The starting design is a minibinder of 81 residues that lays a set of β-strands against a helical face of its target, a C-type lectin domain-containing protein from the mussel Mytilus. All structures here are computed, and every statement about binding rests on a prediction of the interface rather than a measurement.

The target sequence, which may be one domain of the protein, is: MTLAVLFGIFFLLSDVSSECQLGWQHYEKTCYWFSTTTLSWHSAASSCRSHGAELASVLTAAENAYLRYFAAAFGHSYWIGGDDEVVEGSWTWAGTDAPIDYNDWGPGEPGGARNENCLAIYHPINYHWVDADCKYPSFRYICEKPYPESGPGHGIGK

The starting binder sequence is: ESVEDQIKKLLAKKEKGMTKKEIEKFAKENKAFLFEGEDDTFLLGFKLKSKKDGRLYAVPAILKKKGDRYSPVKVNAMLIQ

The predicted pose of the binder on its target:
Amino acid sequence: MTLAVLFGIFFLLSDVSSECQLGWQHYEKTCYWFSTTTLSWHSAASSCRSHGAELASVLTAAENAYLRYFAAAFGHSYWIGGDDEVVEGSWTWAGTDAPIDYNDWGPGEPGGARNENCLAIYHPINYHWVDADCKYPSFRYICEKPYPESGPGHGIGK
Amino acid sequence: ESVEDQIKKLLAKKEKGMTKKEIEKFAKENKAFLFEGEDDTFLLGFKLKSKKDGRLYAVPAILKKKGDRYSPVKVNAMLIQ
């Protein structure tokens, strides 16, 4: 991906109106980054952390729709931050350990296979959620970090 | 012409705001992704080819309700190809 997307004649003015870092997409209180490479779930989590971020948590239908729109526009499957590795069937978000309440599981998902403990937005089922083998090396991934707000009293996003 | 300019042109005729029915028609006519949020918002997601560089962009537009009509409040572009 090139920086040319962000270098229109008004890029400096547009960049001033966008407070996420270059290459990250602002939605509500969150900055998202969509990888162009594939990794296993744990390697993806580590990659997000190396950027000061986490694998994305999806807490609302609106947030899910935003991520699904981009996943579909790119035409790829993406790891997000859910897992049930600690307790089978008990899905939590990796960044917060919060239980997953909102979900967008595809039909018959989660499938319940013993080694499918990680959560992905899955291209073949119209970008709904699946549980997949955390070691699967060939999904892209979505990182998130809080949208930077200026001044005291920063909003608590997630 | 940049993809942001293309979308600004499309939305310029809609700056008076659109009803929900008009948004649904607009999304269909432009083959845009459409999601109705719970907080009186719509997400319109476009996929457009830039005439400037020939590349494909995702262009999400957020519309917010003001009275009985929805108006654009945010439009961005992200290279996808």

The modelled interface centres on the target's Tyr69, which hydrogen-bonds to the backbone of binder residues Phe46 and Val59 and is surrounded by the binder's Phe33, Ala58 and Pro60. The binder's Phe35 and Leu43 cover the helix around target Ala65, while its Met78 and Ile80 reach target Phe74. Along the target's neighbouring strand, binder Ile62 meets Tyr27 and binder Lys74 meets His26. Each step makes one substitution in the binder and is compared with the template, the best design up to that point.

If isoleucine 62 is changed to phenylalanine, predicted binding goes down. Ile62, on the binder's third strand, rests against target Tyr27, whereas the variant cannot be placed on the target with confidence. A rigid aromatic ring may be too large for this space.

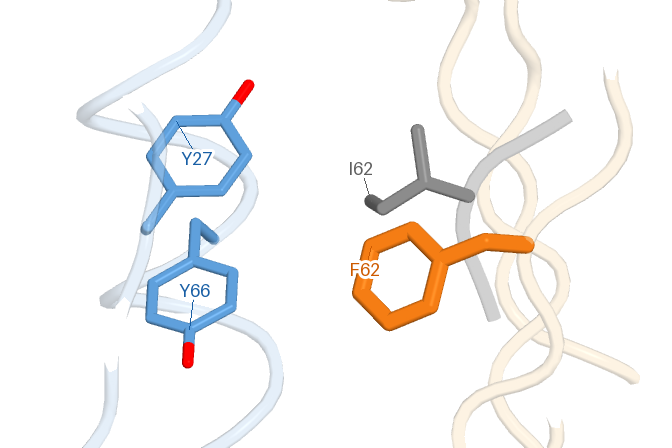
Isoleucine 62 to phenylalanine near target Tyr27 and Tyr66, with the old side chain gray, the new one orange and target residues blue. These views use one predicted model apiece and draw its polar contacts as dashes; a bond that most other predictions lack is treated as absent in the text.

Modelling suggests that, on changing phenylalanine 33 to tryptophan, the binder loses affinity. Phe33, on the first strand, lies across target Ala65 and Tyr69. With tryptophan no reliable arrangement emerges, perhaps because the larger double ring cannot settle against the helix.

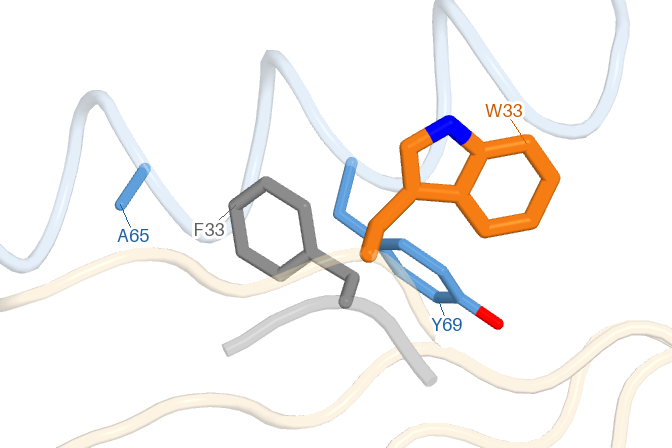
Phenylalanine 33 to tryptophan, with target Ala65 and Tyr69.

Glycine 45 to proline likely gives a poorer binder than the template. Gly45, on the second strand, only grazes target Tyr69, and the variant's placement is uncertain. Proline adds bulk and restricts the backbone, which could disturb the hydrogen bond made by the adjacent Phe46.

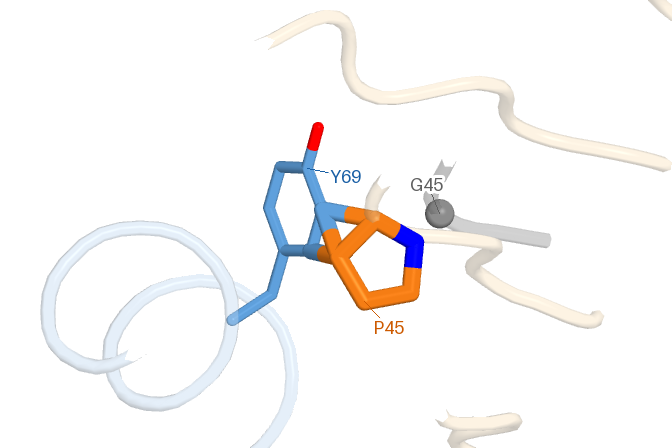
Glycine 45 to proline, with target Tyr69.

Carrying lysine 47 to arginine, the binder is expected to attach less firmly. Lys47, also on the second strand, makes marginal contact with target Ala73. Arginine keeps the positive charge, yet no dependable complex is predicted, a result that so slight a contact does not explain.

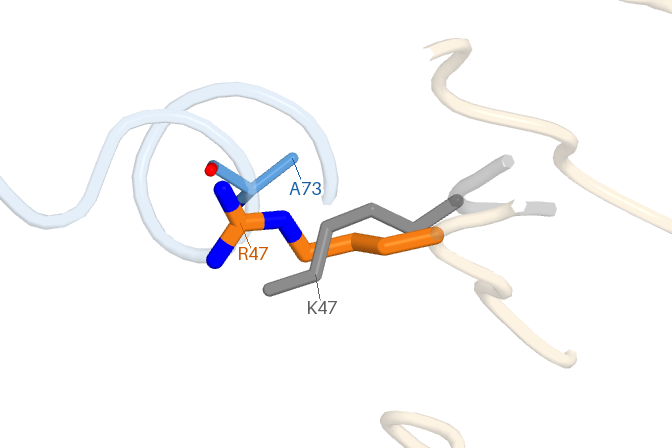
Lysine 47 to arginine, with target Ala73.

If phenylalanine 35 is changed to alanine, predicted binding goes up greatly. The ring on the first strand had covered target Ala61, Ala62 and Ala65, while alanine merely brushes Ala65. The binder shifts, however, and its Glu38 now lies against target Glu28 and Thr60, hydrogen-bonding to the latter. The ring may have been propping the binder away from a better seat. This variant becomes the template.

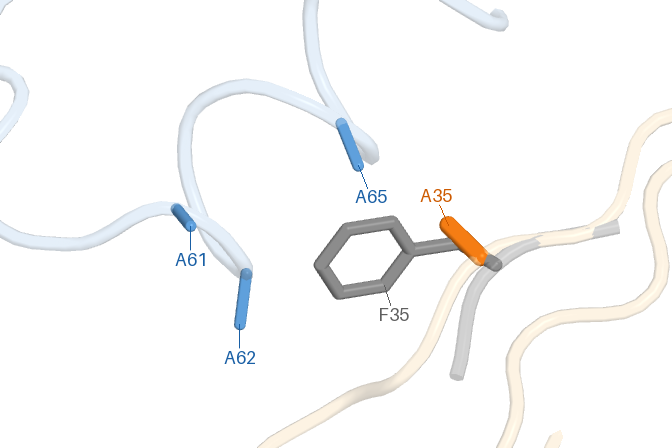
Phenylalanine 35 to alanine, with target Ala61, Ala62 and Ala65.

On changing phenylalanine 33 to methionine, the binder loses much of its modelled affinity. The ring's contacts with target Ala65 and Tyr69 give way to an uncertain placement of the whole binder. Methionine is hydrophobic but flexible, and this template may depend on a flat, rigid surface here.

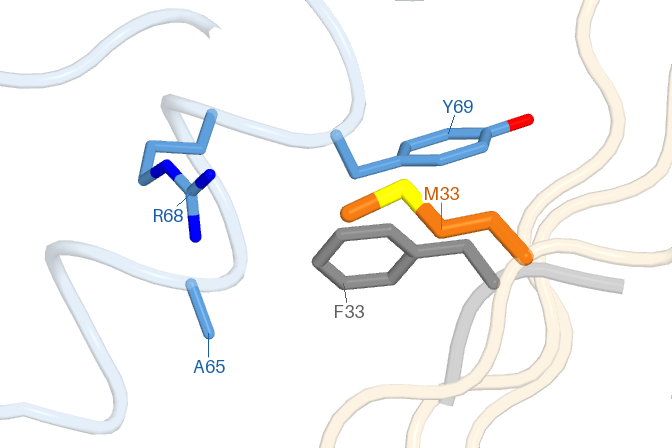
Phenylalanine 33 to methionine, with target Ala65, Arg68 and Tyr69.

Glycine 45 to leucine likely yields a far poorer binder. Where glycine lightly touches target Tyr69, leucine leaves the prediction without a trustworthy complex. Taken with the proline result, this suggests that the strand approaches the target too closely to admit a sizeable side chain.

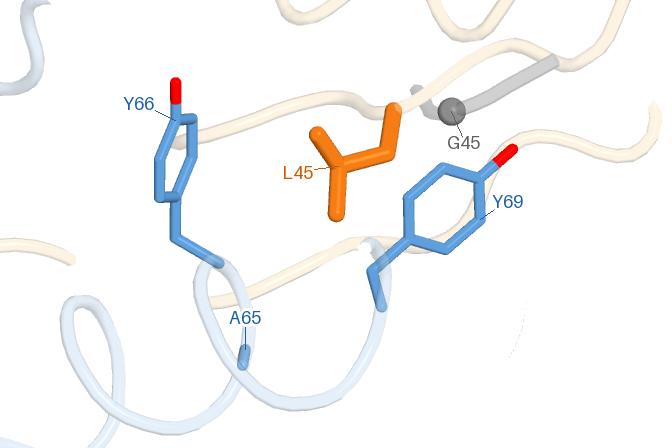
Glycine 45 to leucine, with target Ala65, Tyr66 and Tyr69.

With alanine 35 changed to tryptophan, the binder is predicted to attach much less firmly. Alanine makes only glancing contact with target Ala65, and the tryptophan variant finds no convincing position. Restoring bulk here plausibly obstructs the seating that removal of phenylalanine allowed.

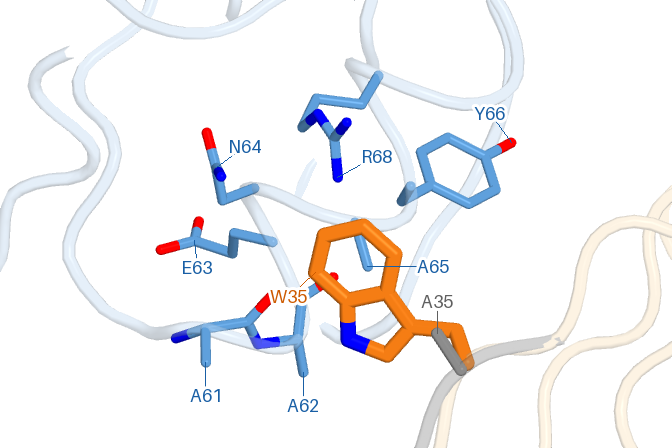
Alanine 35 to tryptophan, laid onto the earlier design's pose, with target residues including Ala61, Ala62 and Ala65.

If isoleucine 80 is changed to phenylalanine, computed binding drops sharply. Ile80, in a loop at the binder's C-terminal end, sits against target Ala73 and Phe74. The variant cannot be docked reliably, so the longer, flatter side chain may fit this part of the helix poorly despite being hydrophobic.

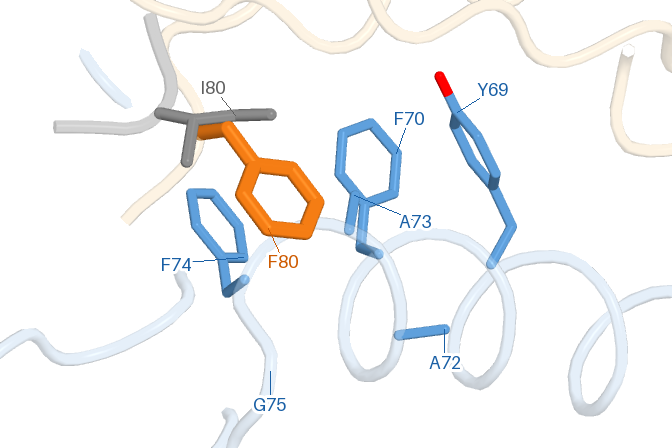
Isoleucine 80 to phenylalanine, laid onto the earlier design's pose, with target residues including Phe70, Ala73 and Phe74.

Modelling suggests that, on changing proline 60 to methionine, the binder gains affinity. In the template this third-strand proline touches target Tyr69 and Phe70; methionine keeps both and reaches Tyr66 as well. A long, pliable, sulfur-containing side chain suits such an aromatic cluster, which probably accounts for the gain. Binder Leu43 also picks up target Tyr27 and Ala65.

The improvement comes despite some apparent costs. Hydrogen bonds from binder Lys74 to the backbone of target His26 and from binder Asn76 to target Gln25 disappear, binder Ile80 leaves target Ala73, and binder Asp39 comes near the like-charged target Glu28. Met60 joins Ala35 in the template.

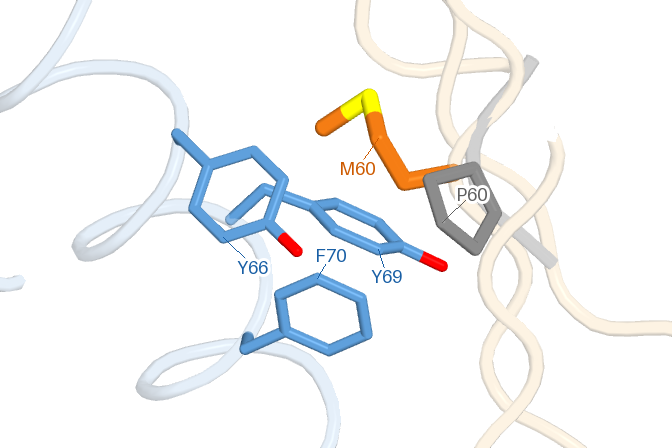
Proline 60 to methionine, with target Tyr66, Tyr69 and Phe70.

Alanine 35 to isoleucine likely makes a poorer binder than the template. Isoleucine presses more fully on target Ala65, and binder Asn76 gains contact with target Gln25, but binder Leu43 loses its hold on Ala65. As with phenylalanine and tryptophan, extra volume here seems to interfere with the fit of the surrounding surface.

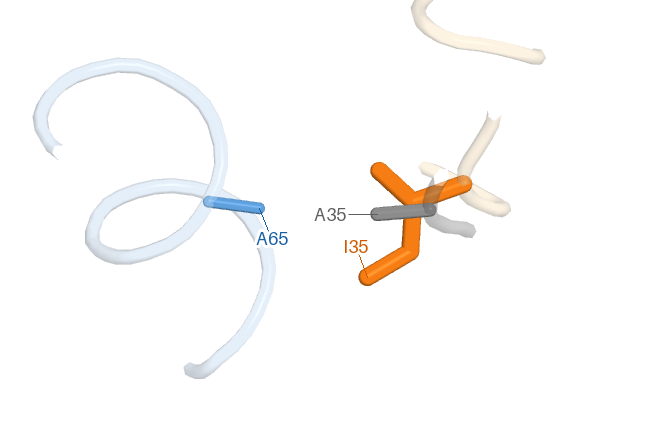
Alanine 35 to isoleucine, with target Ala65.

Carrying isoleucine 62 to alanine, the binder is expected to hold the target less firmly. Alanine is too short to maintain the contact with target Tyr27, and binder Leu43 again parts from target Ala65. Since phenylalanine also fared worse, the position appears to need an intermediate size.

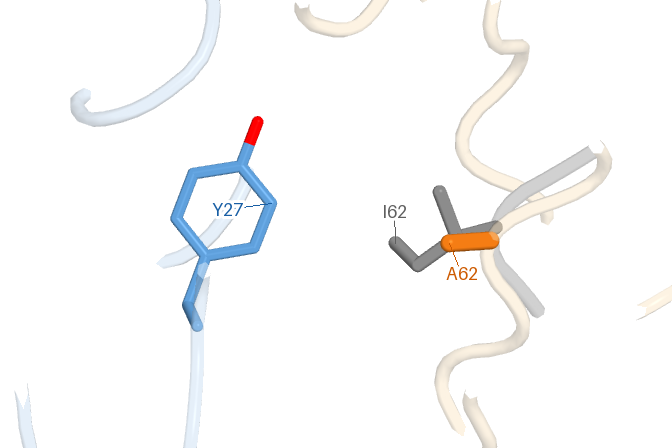
Isoleucine 62 to alanine, with target Tyr27.

If asparagine 76 is changed to aspartate, predicted binding stays about level. Both side chains, similar in shape, hydrogen-bond from the fourth strand to target Tyr66, so the added charge seems to matter little. Binder Lys74 regains its bond to the backbone of target His26, while binder Met78 loses target Phe34. The template keeps asparagine.

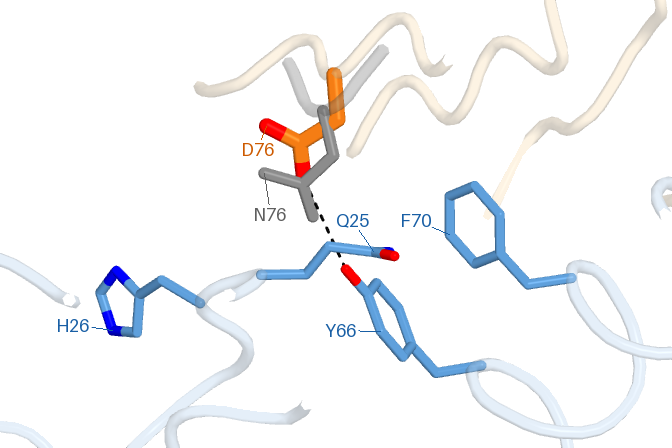
Asparagine 76 to aspartate, with target Gln25, His26, Tyr66 and Phe70.

On changing isoleucine 62 to methionine, the binder roughly retains its modelled affinity. Methionine preserves the contact with target Tyr27, although binder Leu43 loses target Ala65. That same loss accompanied alanine, which points to Tyr27 as the more important contact. Isoleucine stays in the template.

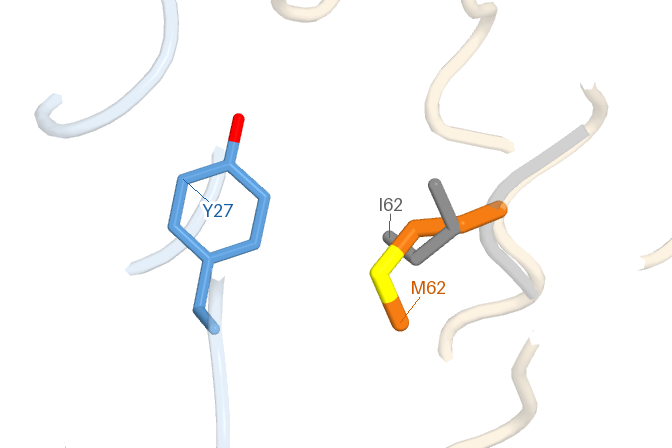
Isoleucine 62 to methionine, with target Tyr27.

Phenylalanine 33 to methionine, now made in the template containing Met60, is likely on par with it. Methionine keeps target Tyr69 but gives up Ala65, and binder Asn76 gains a hydrogen bond to the backbone of target His26. The same substitution was very damaging when position 60 was proline, so Met60 may anchor the binder well enough to make the ring dispensable. Phenylalanine is nevertheless retained.

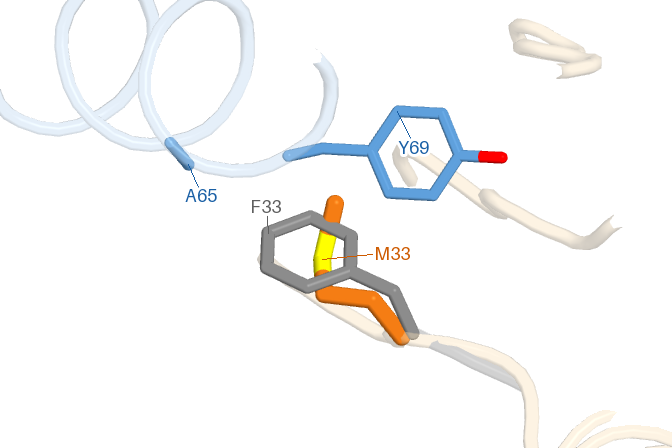
Phenylalanine 33 to methionine in the template containing Met60, with target Ala65 and Tyr69.

With glutamate 38 changed to leucine, the binder is predicted to attach about as firmly. This first-strand glutamate touches target Glu28, Thr60 and Ala62 and hydrogen-bonds to Thr60. Leucine keeps Glu28 and Ala62 but loses Thr60. Either the hydrogen bond contributes little, or removing a negative charge near Glu28 offsets its loss. The substitution is not carried forward.

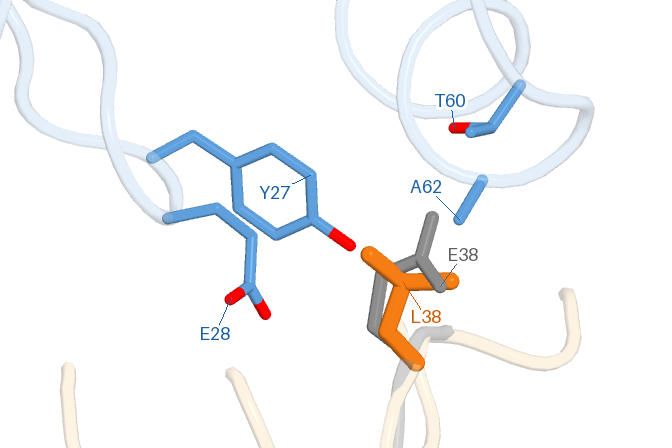
Glutamate 38 to leucine, with target Tyr27, Glu28, Thr60 and Ala62.

If lysine 74 is changed to arginine, computed binding is essentially unchanged. Lysine, on the fourth strand, leans on target His26, and arginine adds a hydrogen bond to that contact. Such a bond at the interface's edge presumably competes with water and yields little. Lysine remains.

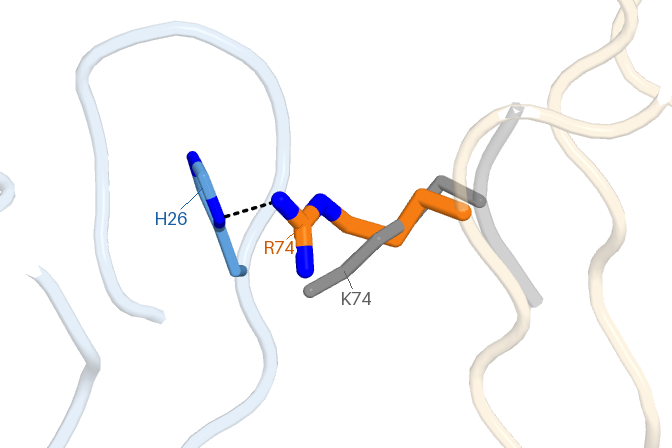
Lysine 74 to arginine, with target His26.

Modelling suggests that, on changing glutamate 36 to aspartate, the binder keeps much the same affinity. Either side chain on the first strand only skims target Ala62, so shortening it while preserving its charge appears to leave the interface undisturbed. The template is unchanged.

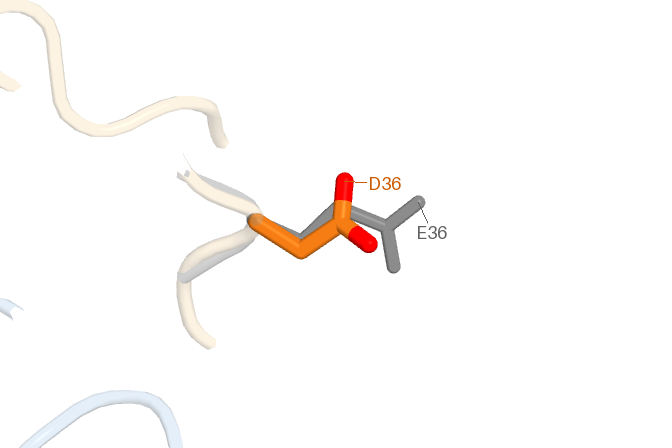
Glutamate 36 to aspartate, with no target residue close enough to be drawn.

The best design overall therefore carries two substitutions, phenylalanine 35 to alanine and proline 60 to methionine. Its interface is modelled with confidence, and it is predicted to bind far better than the starting design.

Its sequence is: ESVEDQIKKLLAKKEKGMTKKEIEKFAKENKAFLAEGEDDTFLLGFKLKSKKDGRLYAVMAILKKKGDRYSPVKVNAMLIQ

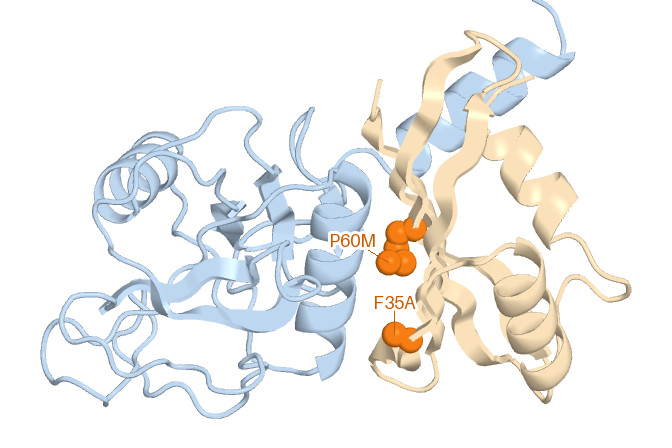
The whole final complex, with the target pale blue, the binder pale orange and the side chains that differ from the start as orange spheres.

For this target, the predictions favor a binder whose strands lie close against the helix and cover Tyr66, Tyr69 and Phe70 with hydrophobic side chains. Methionine at binder position 60 reaches this whole cluster, supported by Leu43, Ala58 and the backbone hydrogen bonds of Phe46 and Val59 to target Tyr69. Binder Met78 and Ile80 extend the cover to target Phe74. Position 62 calls for a medium aliphatic side chain, isoleucine or methionine, against target Tyr27. Position 33 is best left as phenylalanine, with methionine tolerated only in the design containing Met60.

The predictions equally favor small residues where the approach is tight: alanine at binder position 35, opposite target Ala65, and glycine at 45, beside target Tyr69. They argue against added bulk at either site, against phenylalanine at binder positions 62 and 80, and, at least in the starting design, against tryptophan at 33 and arginine at 47. The polar binder positions 36, 38, 74 and 76 accept the alternatives tried without a clear gain, suggesting that close seating and coverage of the aromatic cluster matter more than additional hydrogen bonds at the rim.